The target is a glyoxalase/bleomycin resistance protein/dioxygenase superfamily protein from Alphaproteobacteria.

Target sequence: MAPAAGYPTLRVARPANDLAALHRFYCDGAGFSELTSFDHNGYQGLILGIPEAKWHLELLREEGVRAPRCNSDEHLLVLYMPEDQLWQTAIDRMQHHGYKPVRSHNPYWDDVGMTFEDPEGYRIVFQRRAWTL

Starting antibody Fv, numbered sequentially along each chain: VH: QVQLVESGGGVVQPGRSLRLSCAASGFTFSSYDMHWVRQAPGKGLEWVALITPGGVVKYYSDSVKGRFTISRDNSKNTLYLQLKSLRPDDTAVYYCVGGGRRHTNELFEHWGQGTLVTVSS VL: DIQMTQSPSSLSASIGDRVTITCRASRHISNYLNWYQHKPGRAPKLLIYEASSLQAGVPSRFSGSGSGTDFTFTISSLQPEDFATYYCQQGSSTPYAFGGGTKVDIK

Predicted complex (target, then binder):
């Protein structure tokens, strides 16, 4: 059944400096697709995600503005990946592109998952389990 | 039917500039990664540059970085390559290429017939 | 950067022969490896993607195998229209790279 009317779509938006480096990290590494992009009024944006998913990441570069690095190791994007092969493919792809996992601040995320840090200090976790209430 | 038609090639002296164009039809141009690939006489294929569907991100091979600029105009279904500071070893047939990802694998699905650039004194 | 080493650089073969071409990546690229055919005066043509998947409209005598760093391309029974230069290409990350090519000539 299609999601009920009013089911929200999640956008996670954050500032960015080097869109090419981030495109490499999230698209080549994490396997996201460029869903759309824009370059308008001094803002350049990449909208990345998985086609048909109800979430996406916006990376926004503002002309003349230097975005700060992420200042917290606890600011996470977490993808729950219950299929072992899908999880392993994601980890292998990250490492093949030269991205090394980092130790998570909360060791909970290291038990069945792996954490990676993008070039601007933001972190993504590939968590090998289903999420259920 | 997908078509990619390159133009703008010719004979130029070293140090000069040239602009290549590629007219695209038969597919949704704005949804594709676009590339330039070249082949020097007697040599193999060499990837040159990539521009993402929205034109926001560009990548270049080391051999052309700083000298060539890739761009696109999605309203005109046209891809461009600006070649500056040309050298004799830039002599090649330049192909316009429509690419895309299948399971994160970038592949070169659609090719033009190429346009010849000759750099000689 | 990922270098692609393709062998042999040329070979001579007769119609009906089995032809095998190899390609090696300088680091692990999973199955992100594609194969192309290029005839003089024509545009290159995609034959195989993801190491082993046959592109639509490509004859079944063409096949590919491998994963990681070592890849093989095979023509099971060479036909007159198969005399061309063949290239592997890594699709894993920029800068994308082709192998040096293998020219398949009439013996």
């Amino acid at each position: 059944m299609a999601p009920a009317a009013g089911y929200p779509t999640l956008r996670v938006a954050r500032p960015a400096n080097d869109l090419a480096a981030l495109h490499r990290f999230y698209c080549d590494g994490a396997g996201f697709s460029e869903l759309t992009s824009f370059d308008h009024n001094g803002y350049q944006g990449l909208i990345l995600g998985i086609p048909e998913a109800k979430w996406h990441l916006e990376l926004l570069r503002e002309e003349g503005v230097r975005a700060p690095r992420c200042n917290s190791d606890e600011h996470l994007l977490v993808l729950y990946m219950p299929e072992d092969q899908l999880w392993q493919t994601a980890i292998d792809r990250m490492q093949h592109h030269g991205y090394k996992p980092v130790r998570s601040h909360n060791p909970y995320w290291d038990d069945v998952g792996m954490t990676f840090e993008d070039p601007e200090g933001y972190r993504i976790v590939f968590q090998r389990r289903a999420w259920t209430l | 039917q997908v078509q990619l038609v390159e133009s703008g090639g010719g004979v130029v002296q070293p140090g000069r500039s040239l602009r290549l164009s590629c007219a695209a039809s038969g597919f949704t141009f704005s949804s594709y990664d676009m590339h330039w690939v070249r082949q020097a006489p007697g040599k193999g294929l060499e990837w040159v540059a990539l521009i993402t569907p929205g034109g926001v991100v560009k990548y270049y091979s080391d051999s052309v970085k700083g000298r060539f600029t890739i761009s696109r105009d999605n309203s005109k279904n046209t891809l461009y390559l600006q070649l500056k500071s040309l050298r004799p070893d830039d002599t090649a047939v330049y192909y316009c290429v429509g690419g895309g990802r299948r399971h994160t694998n970038e592949l070169f699905e659609h090719w033009g017939q190429g346009t010849l650039v000759t750099v000689s004194s | 950067d990922i270098q692609m080493t393709q062998s042999p650089s040329s070979l001579s073969a007769s119609i009906g022969d089995r032809v095998t071409i190899t390609c090696r990546a300088s680091r692990h690229i999973s199955n992100y490896l594609n194969w192309y055919q290029h005839k003089p005066g024509r545009a290159p043509k995609l034959l195989i993607y993801e190491a082993s998947s046959l592109q639509a409209g490509v004859p079944s005598r063409f096949s590919g195998s491998g994963s990681g760093t070592d890849f093989t391309f095979t023509i099971s029974s060479l036909q007159p229209e198969d005399f061309a230069t063949y290239y592997c290409q890594q699709g894993s990350s920029t800068p994308y790279a082709f192998g040096g090519g293998t020219k398949v000539d009439i013996k």

All structures and effects described here are computational predictions, evaluated at the binding interface rather than measured.

## Heavy-chain G54K

Heavy-chain G54, in CDR-H2, hydrogen-bonds through its backbone to target E34. Carrying G54K, the binder is predicted to interact far more weakly than the parent sequence, here the starting design. No reliable pose emerges, so the reason is uncertain, but the loop may lack room for a side chain.

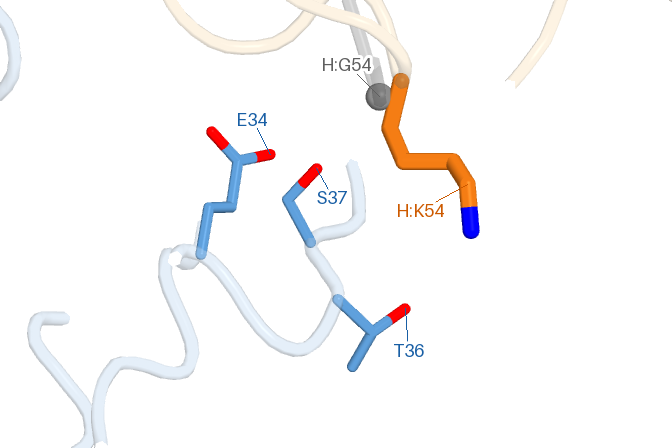
Heavy-chain G54K near target E34, T36 and S37, with the old side chain gray, the new one orange and target residues blue. Only one of the repeated predictions is pictured each time, with dashes for its possible hydrogen bonds; some don't hold up in repeat predictions, and the text doesn't count them.

## Heavy-chain Y59Q, light-chain S30T and S92T

Heavy-chain Y59 lies against target A20 and R24 and hydrogen-bonds to H23 and the A20 backbone. Light-chain S30 grazes target H96, and light-chain S92 hydrogen-bonds to target H97. According to the structural model, Y59Q, S30T and S92T together greatly decrease binding. The mutant cannot be placed with confidence, and the loss cannot be assigned to one edit.

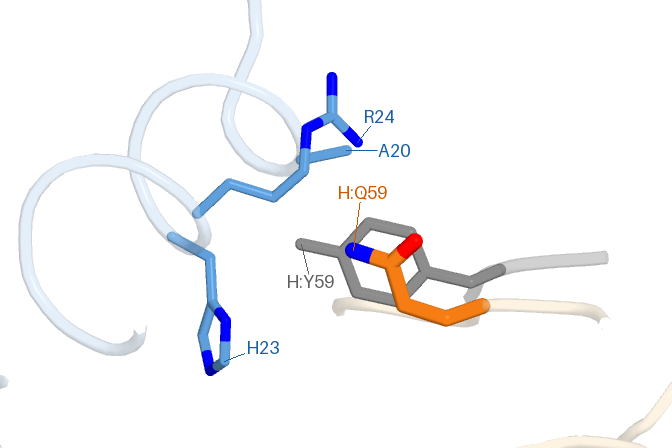
Heavy-chain Y59Q with target A20, H23 and R24.

## Light-chain T94S

Light-chain T94, in CDR-L3, hydrogen-bonds to target R24. The T94S mutant shows improved predicted binding and becomes the parent sequence. Serine engages R24 through both side chain and backbone, although heavy-chain V56 loses contact with target S37. Removing the methyl group may let the loop settle closer to the arginine.

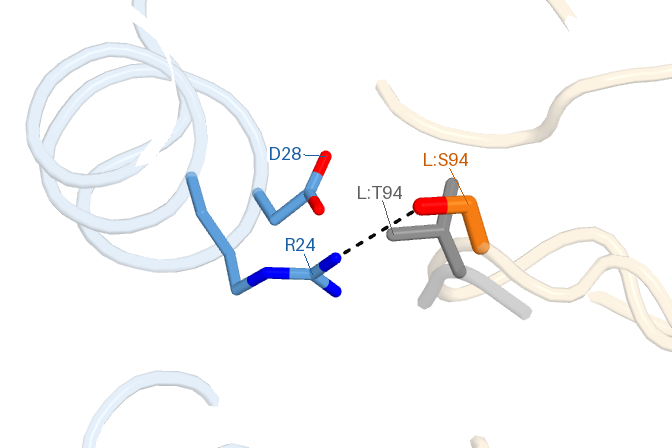
Light-chain T94S with target R24 and D28.

## Heavy-chain V57M and T104V

Heavy-chain V57 rests against target L19, A20, H23 and L46, while heavy-chain T104, in CDR-H3, touches target G31. With V57M and T104V, the modelled interaction is weaker than that of the parent sequence. Both positions keep their partners, but contacts shift elsewhere. Despite some gains, heavy-chain Y59 loses its hydrogen bond to target A20, and light-chain S94 its backbone bond to target R24. The longer methionine may displace its neighbours, though neither edit is tested alone.

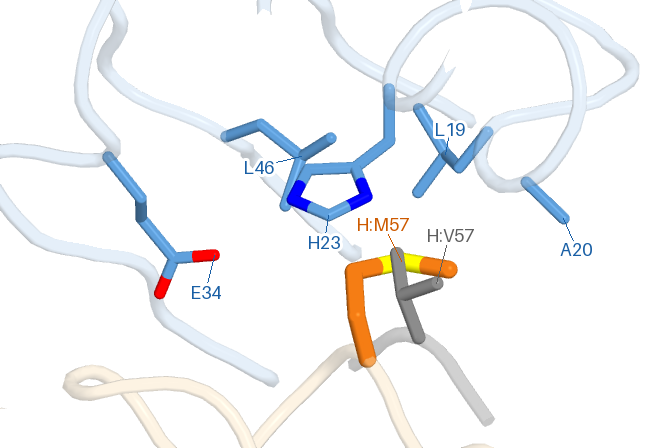
Heavy-chain V57M with target L19, A20, H23, E34 and L46.

## Heavy-chain V56T and V57L, light-chain S92E

Heavy-chain V56 and V57 both cover target L19 and L46, and light-chain S92 hydrogen-bonds to target H97. In the model, V56T, V57L and S92E sharply decrease binding, leaving no dependable pose. A hydroxyl beside the target leucines could be responsible, as could extra bulk at either of the other positions.

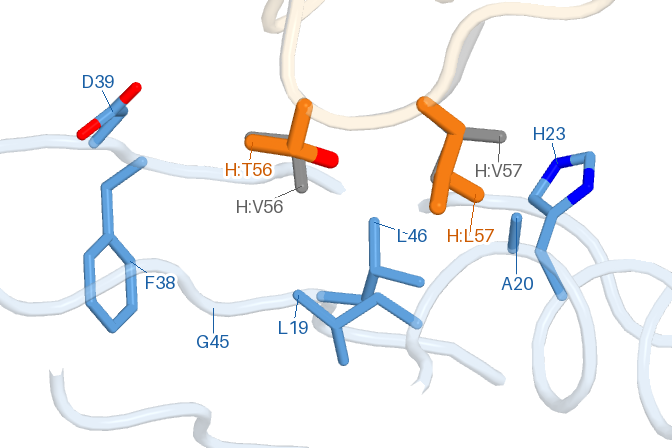
Heavy-chain V56T and V57L overlaid on the parent pose, near target L19, A20, H23 and L46.

## Heavy-chain T52R

Heavy-chain T52, in CDR-H2, sits against H23 on a target helix. The T52R mutant shows greatly reduced binding in the prediction. Its placement is unresolved, and arginine is probably too long for the space that threonine fills.

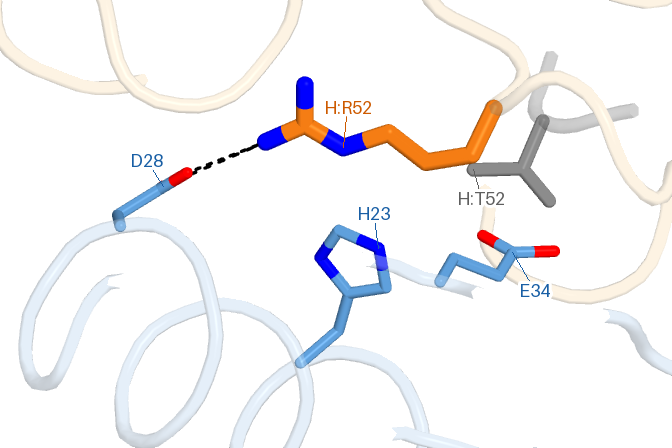
Heavy-chain T52R with target H23, D28 and E34.

## Heavy-chain Y59Q

In the parent sequence, heavy-chain Y59 hydrogen-bonds to target H23 and the A20 backbone and leans on R24. Carrying Y59Q alone, the binder is expected to interact far more weakly, and no convincing complex forms. Glutamine can also make hydrogen bonds, which suggests that the ring's shape and reach matter. This edit could suffice to explain the earlier triple mutant containing it.

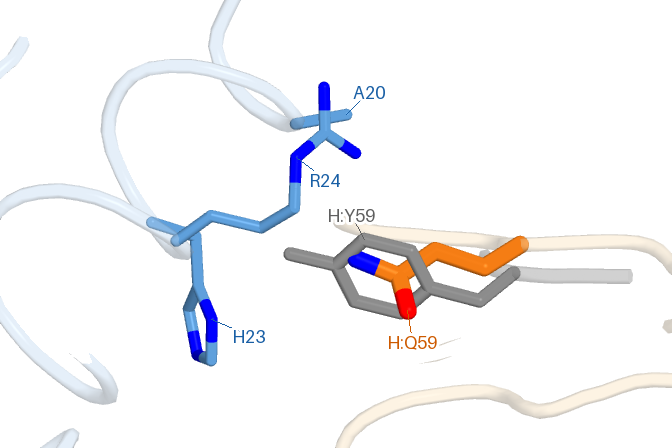
Heavy-chain Y59Q beside target A20, H23 and R24.

## Heavy-chain G54S

The backbone of heavy-chain G54 now hydrogen-bonds to S37, on a target strand. According to the model, G54S greatly decreases binding, and the pose becomes uncertain. Because small serine fares as poorly as lysine, the position probably needs glycine's close approach or its backbone flexibility.

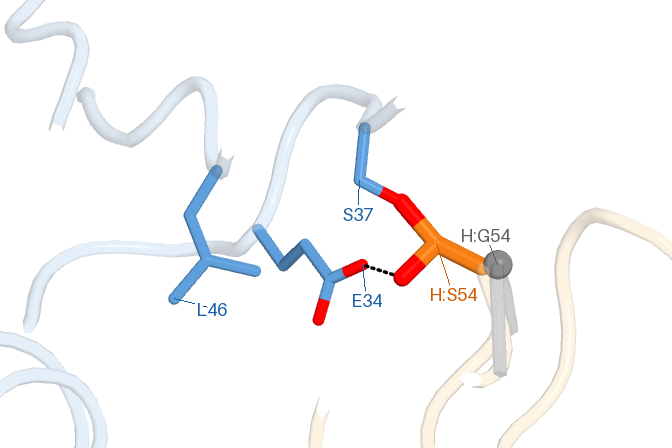
Heavy-chain G54S with target E34, S37 and L46.

## Heavy-chain P53K and G100I

Heavy-chain P53 touches target E34, whereas heavy-chain G100, in CDR-H3, makes no lasting target contact. The mutant with P53K and G100I shows greatly improved predicted binding, and both edits enter the parent sequence.

Lysine keeps the packing against E34 and adds a hydrogen bond to its backbone. Heavy-chain V56 gains contact with target S37 and F38, and heavy-chain Y59 packs against target A20, although heavy-chain G54 and T104 lose contacts. A positive charge plausibly suits the acidic E34. The isoleucine stays clear of the target but could stiffen its loop, so neither edit can take sole credit.

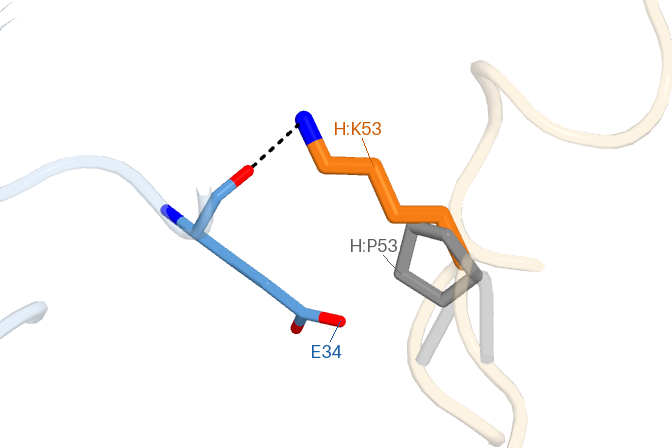
Heavy-chain P53K with target E34.

## Heavy-chain T52S, light-chain S92A

Heavy-chain T52 contacts target H23, and light-chain S92 bonds to target H97 through both backbone and side chain. With T52S and S92A, the computed interaction is weaker than that of the parent sequence. The new serine leaves H23 and only brushes target E34, while alanine keeps just the backbone bond. Heavy-chain Y59 also loses its bond to H23. Each edit seems to remove a small but useful group, a methyl in one case and a hydroxyl in the other.

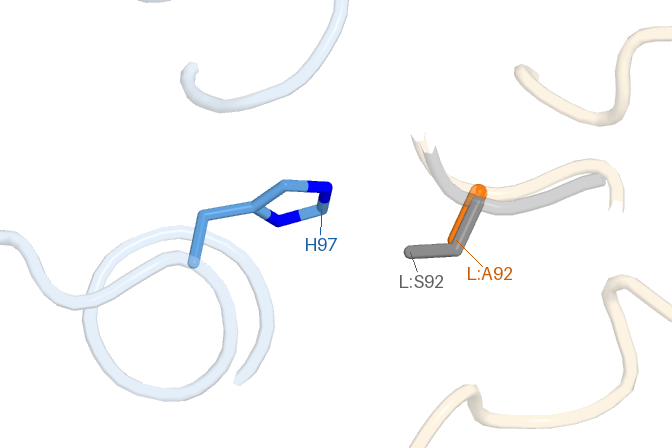
Light-chain S92A with target H97.

## Heavy-chain R101H, light-chain S92G and S93D

Heavy-chain R101 forms a salt bridge with target D28. Light-chain S92 bonds to target H97, and light-chain S93 skims target R24, D28 and H97. The model indicates that R101H, S92G and S93D together decrease binding severely, with no trustworthy pose. Removing a positive charge and adding a negative one near D28 is a plausible cause, though the lost hydroxyl at light-chain 92 may contribute.

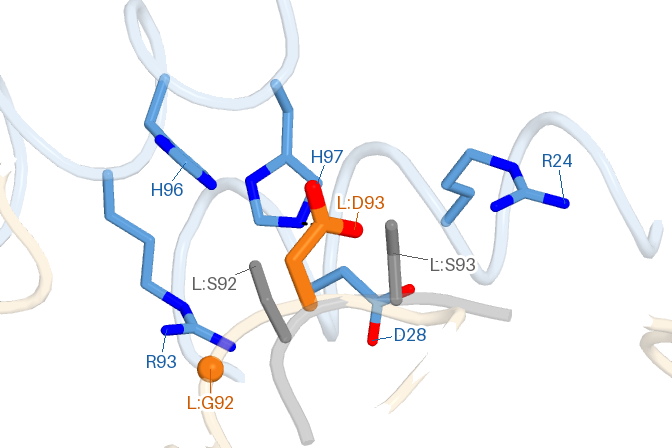
Light-chain S93D and S92G with target R24, D28, R93, H96 and H97.

## Heavy-chain V56L and K58I, light-chain S30D

Heavy-chain V56 lies against target S37, F38 and L46, while heavy-chain K58 and light-chain S30 have no consistent target partner. The mutant combining V56L, K58I and S30D shows improved predicted binding and becomes the parent sequence.

Leucine spreads across target L19, S37, D39, Q44 and G45, aspartate hydrogen-bonds to target H96, and isoleucine makes no stable contact. Light-chain R27 now reaches H96, and light-chain Y32 hydrogen-bonds to target R93. The broader packing and new bonds apparently outweigh two costs, as heavy-chain V57 leaves target L46 and heavy-chain D33 approaches the similarly charged target E34. The edits' separate contributions are unknown.

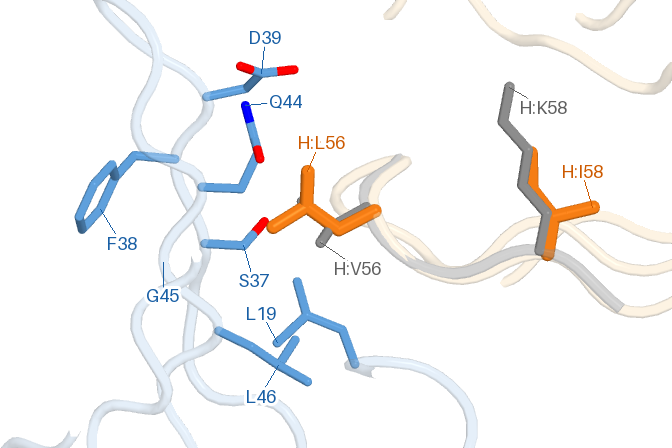
Heavy-chain V56L and K58I with target L19, S37, F38, D39, Q44, G45 and L46.

## Heavy-chain R101E

Heavy-chain R101, in CDR-H3, still pairs with target D28. Carrying R101E, the binder forms a far weaker predicted interaction than the parent sequence. The salt bridge disappears, and glutamate merely grazes target F32 and S33, probably repelled by D28. A new hydrogen bond from heavy-chain T104 to target R93 does not compensate.

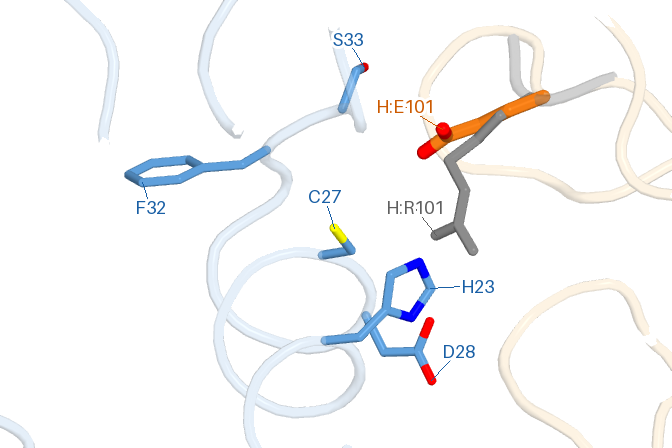
Heavy-chain R101E with target D28, F32 and S33.

## Heavy-chain D33T, light-chain Y32L

Heavy-chain D33, in CDR-H1, sits near target E34, and light-chain Y32, in CDR-L1, both packs against and hydrogen-bonds to target R93. According to the model, D33T with Y32L decreases binding. Neither new residue holds a target contact, and the links from heavy-chain Y59 to target H23 and from light-chain R27 to target H96 are lost. Losing the tyrosine may cost more than relieving the repulsion gains, but the edits are not separated.

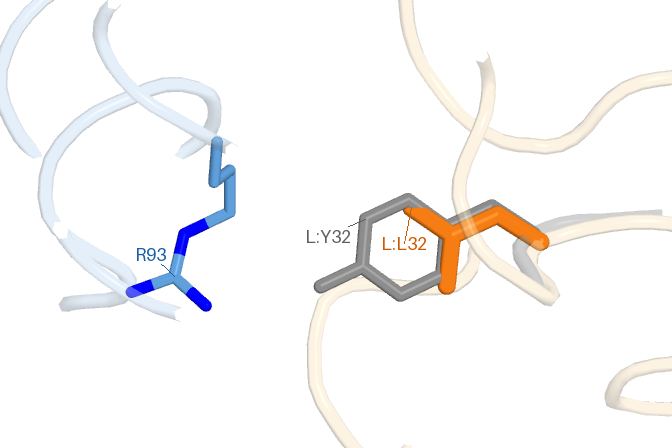
Light-chain Y32L with target R93.

## Heavy-chain L56H, light-chain S92G

Heavy-chain L56 covers target L19, S37, D39, Q44 and G45, and light-chain S92 bonds to target H97. The mutant with L56H and S92G shows much reduced computed binding and has no well-defined pose. Polar, rigid histidine may fit the leucine's site poorly, while glycine removes a hydroxyl and may loosen CDR-L3.

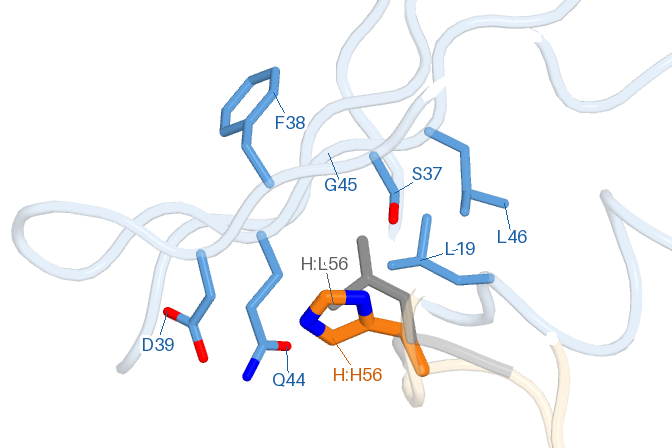
Heavy-chain L56H with target L19, S37, D39, Q44 and G45.

## What the predictions favor

The best design carries heavy-chain P53K, V56L, K58I and G100I with light-chain S30D and T94S, and is predicted to bind far better than the starting antibody.

Its sequence is: VH: QVQLVESGGGVVQPGRSLRLSCAASGFTFSSYDMHWVRQAPGKGLEWVALITKGGLVIYYSDSVKGRFTISRDNSKNTLYLQLKSLRPDDTAVYYCVGGIRRHTNELFEHWGQGTLVTVSS VL: DIQMTQSPSSLSASIGDRVTITCRASRHIDNYLNWYQHKPGRAPKLLIYEASSLQAGVPSRFSGSGSGTDFTFTISSLQPEDFATYYCQQGSSSPYAFGGGTKVDIK

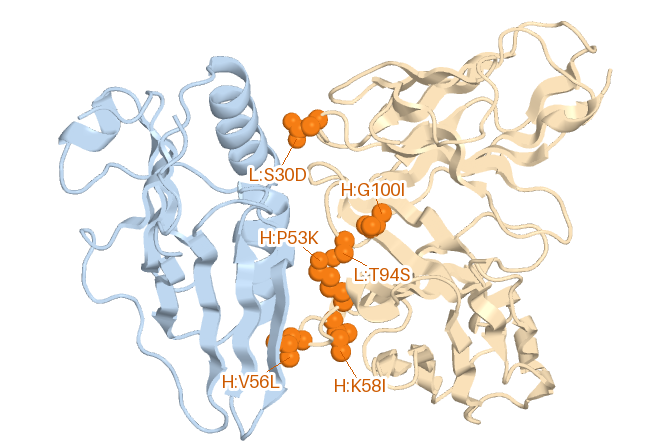
The whole complex, with the target pale blue, the binder pale orange and side chains that differ from the start as orange spheres.

In the heavy chain, the predictions favor a closely fitted CDR-H2. This means threonine at 52 against target H23, glycine at 54, aliphatic leucine and valine at 56 and 57 around target L19, and tyrosine at 59 along target A20, H23 and R24. Lysine at heavy-chain 53, beside target E34, is favored together with isoleucine at 100. Heavy-chain R101 supplies the positive partner for target D28.

In the light chain, they favor hydrogen-bonding side chains facing the target helices. Serines at 92 and 94 meet target H97 and R24, and tyrosine at 32 meets target R93. Light-chain R27, H28 and D30 gather around target H96.

The clearest changes to avoid, each tested alone, are a side chain at heavy-chain 54, arginine at 52, loss of the ring at 59 and a negative charge at 101. Combined edits argue more tentatively against polar residues at heavy-chain 56, larger ones at 57, and replacing light-chain Y32 or S92.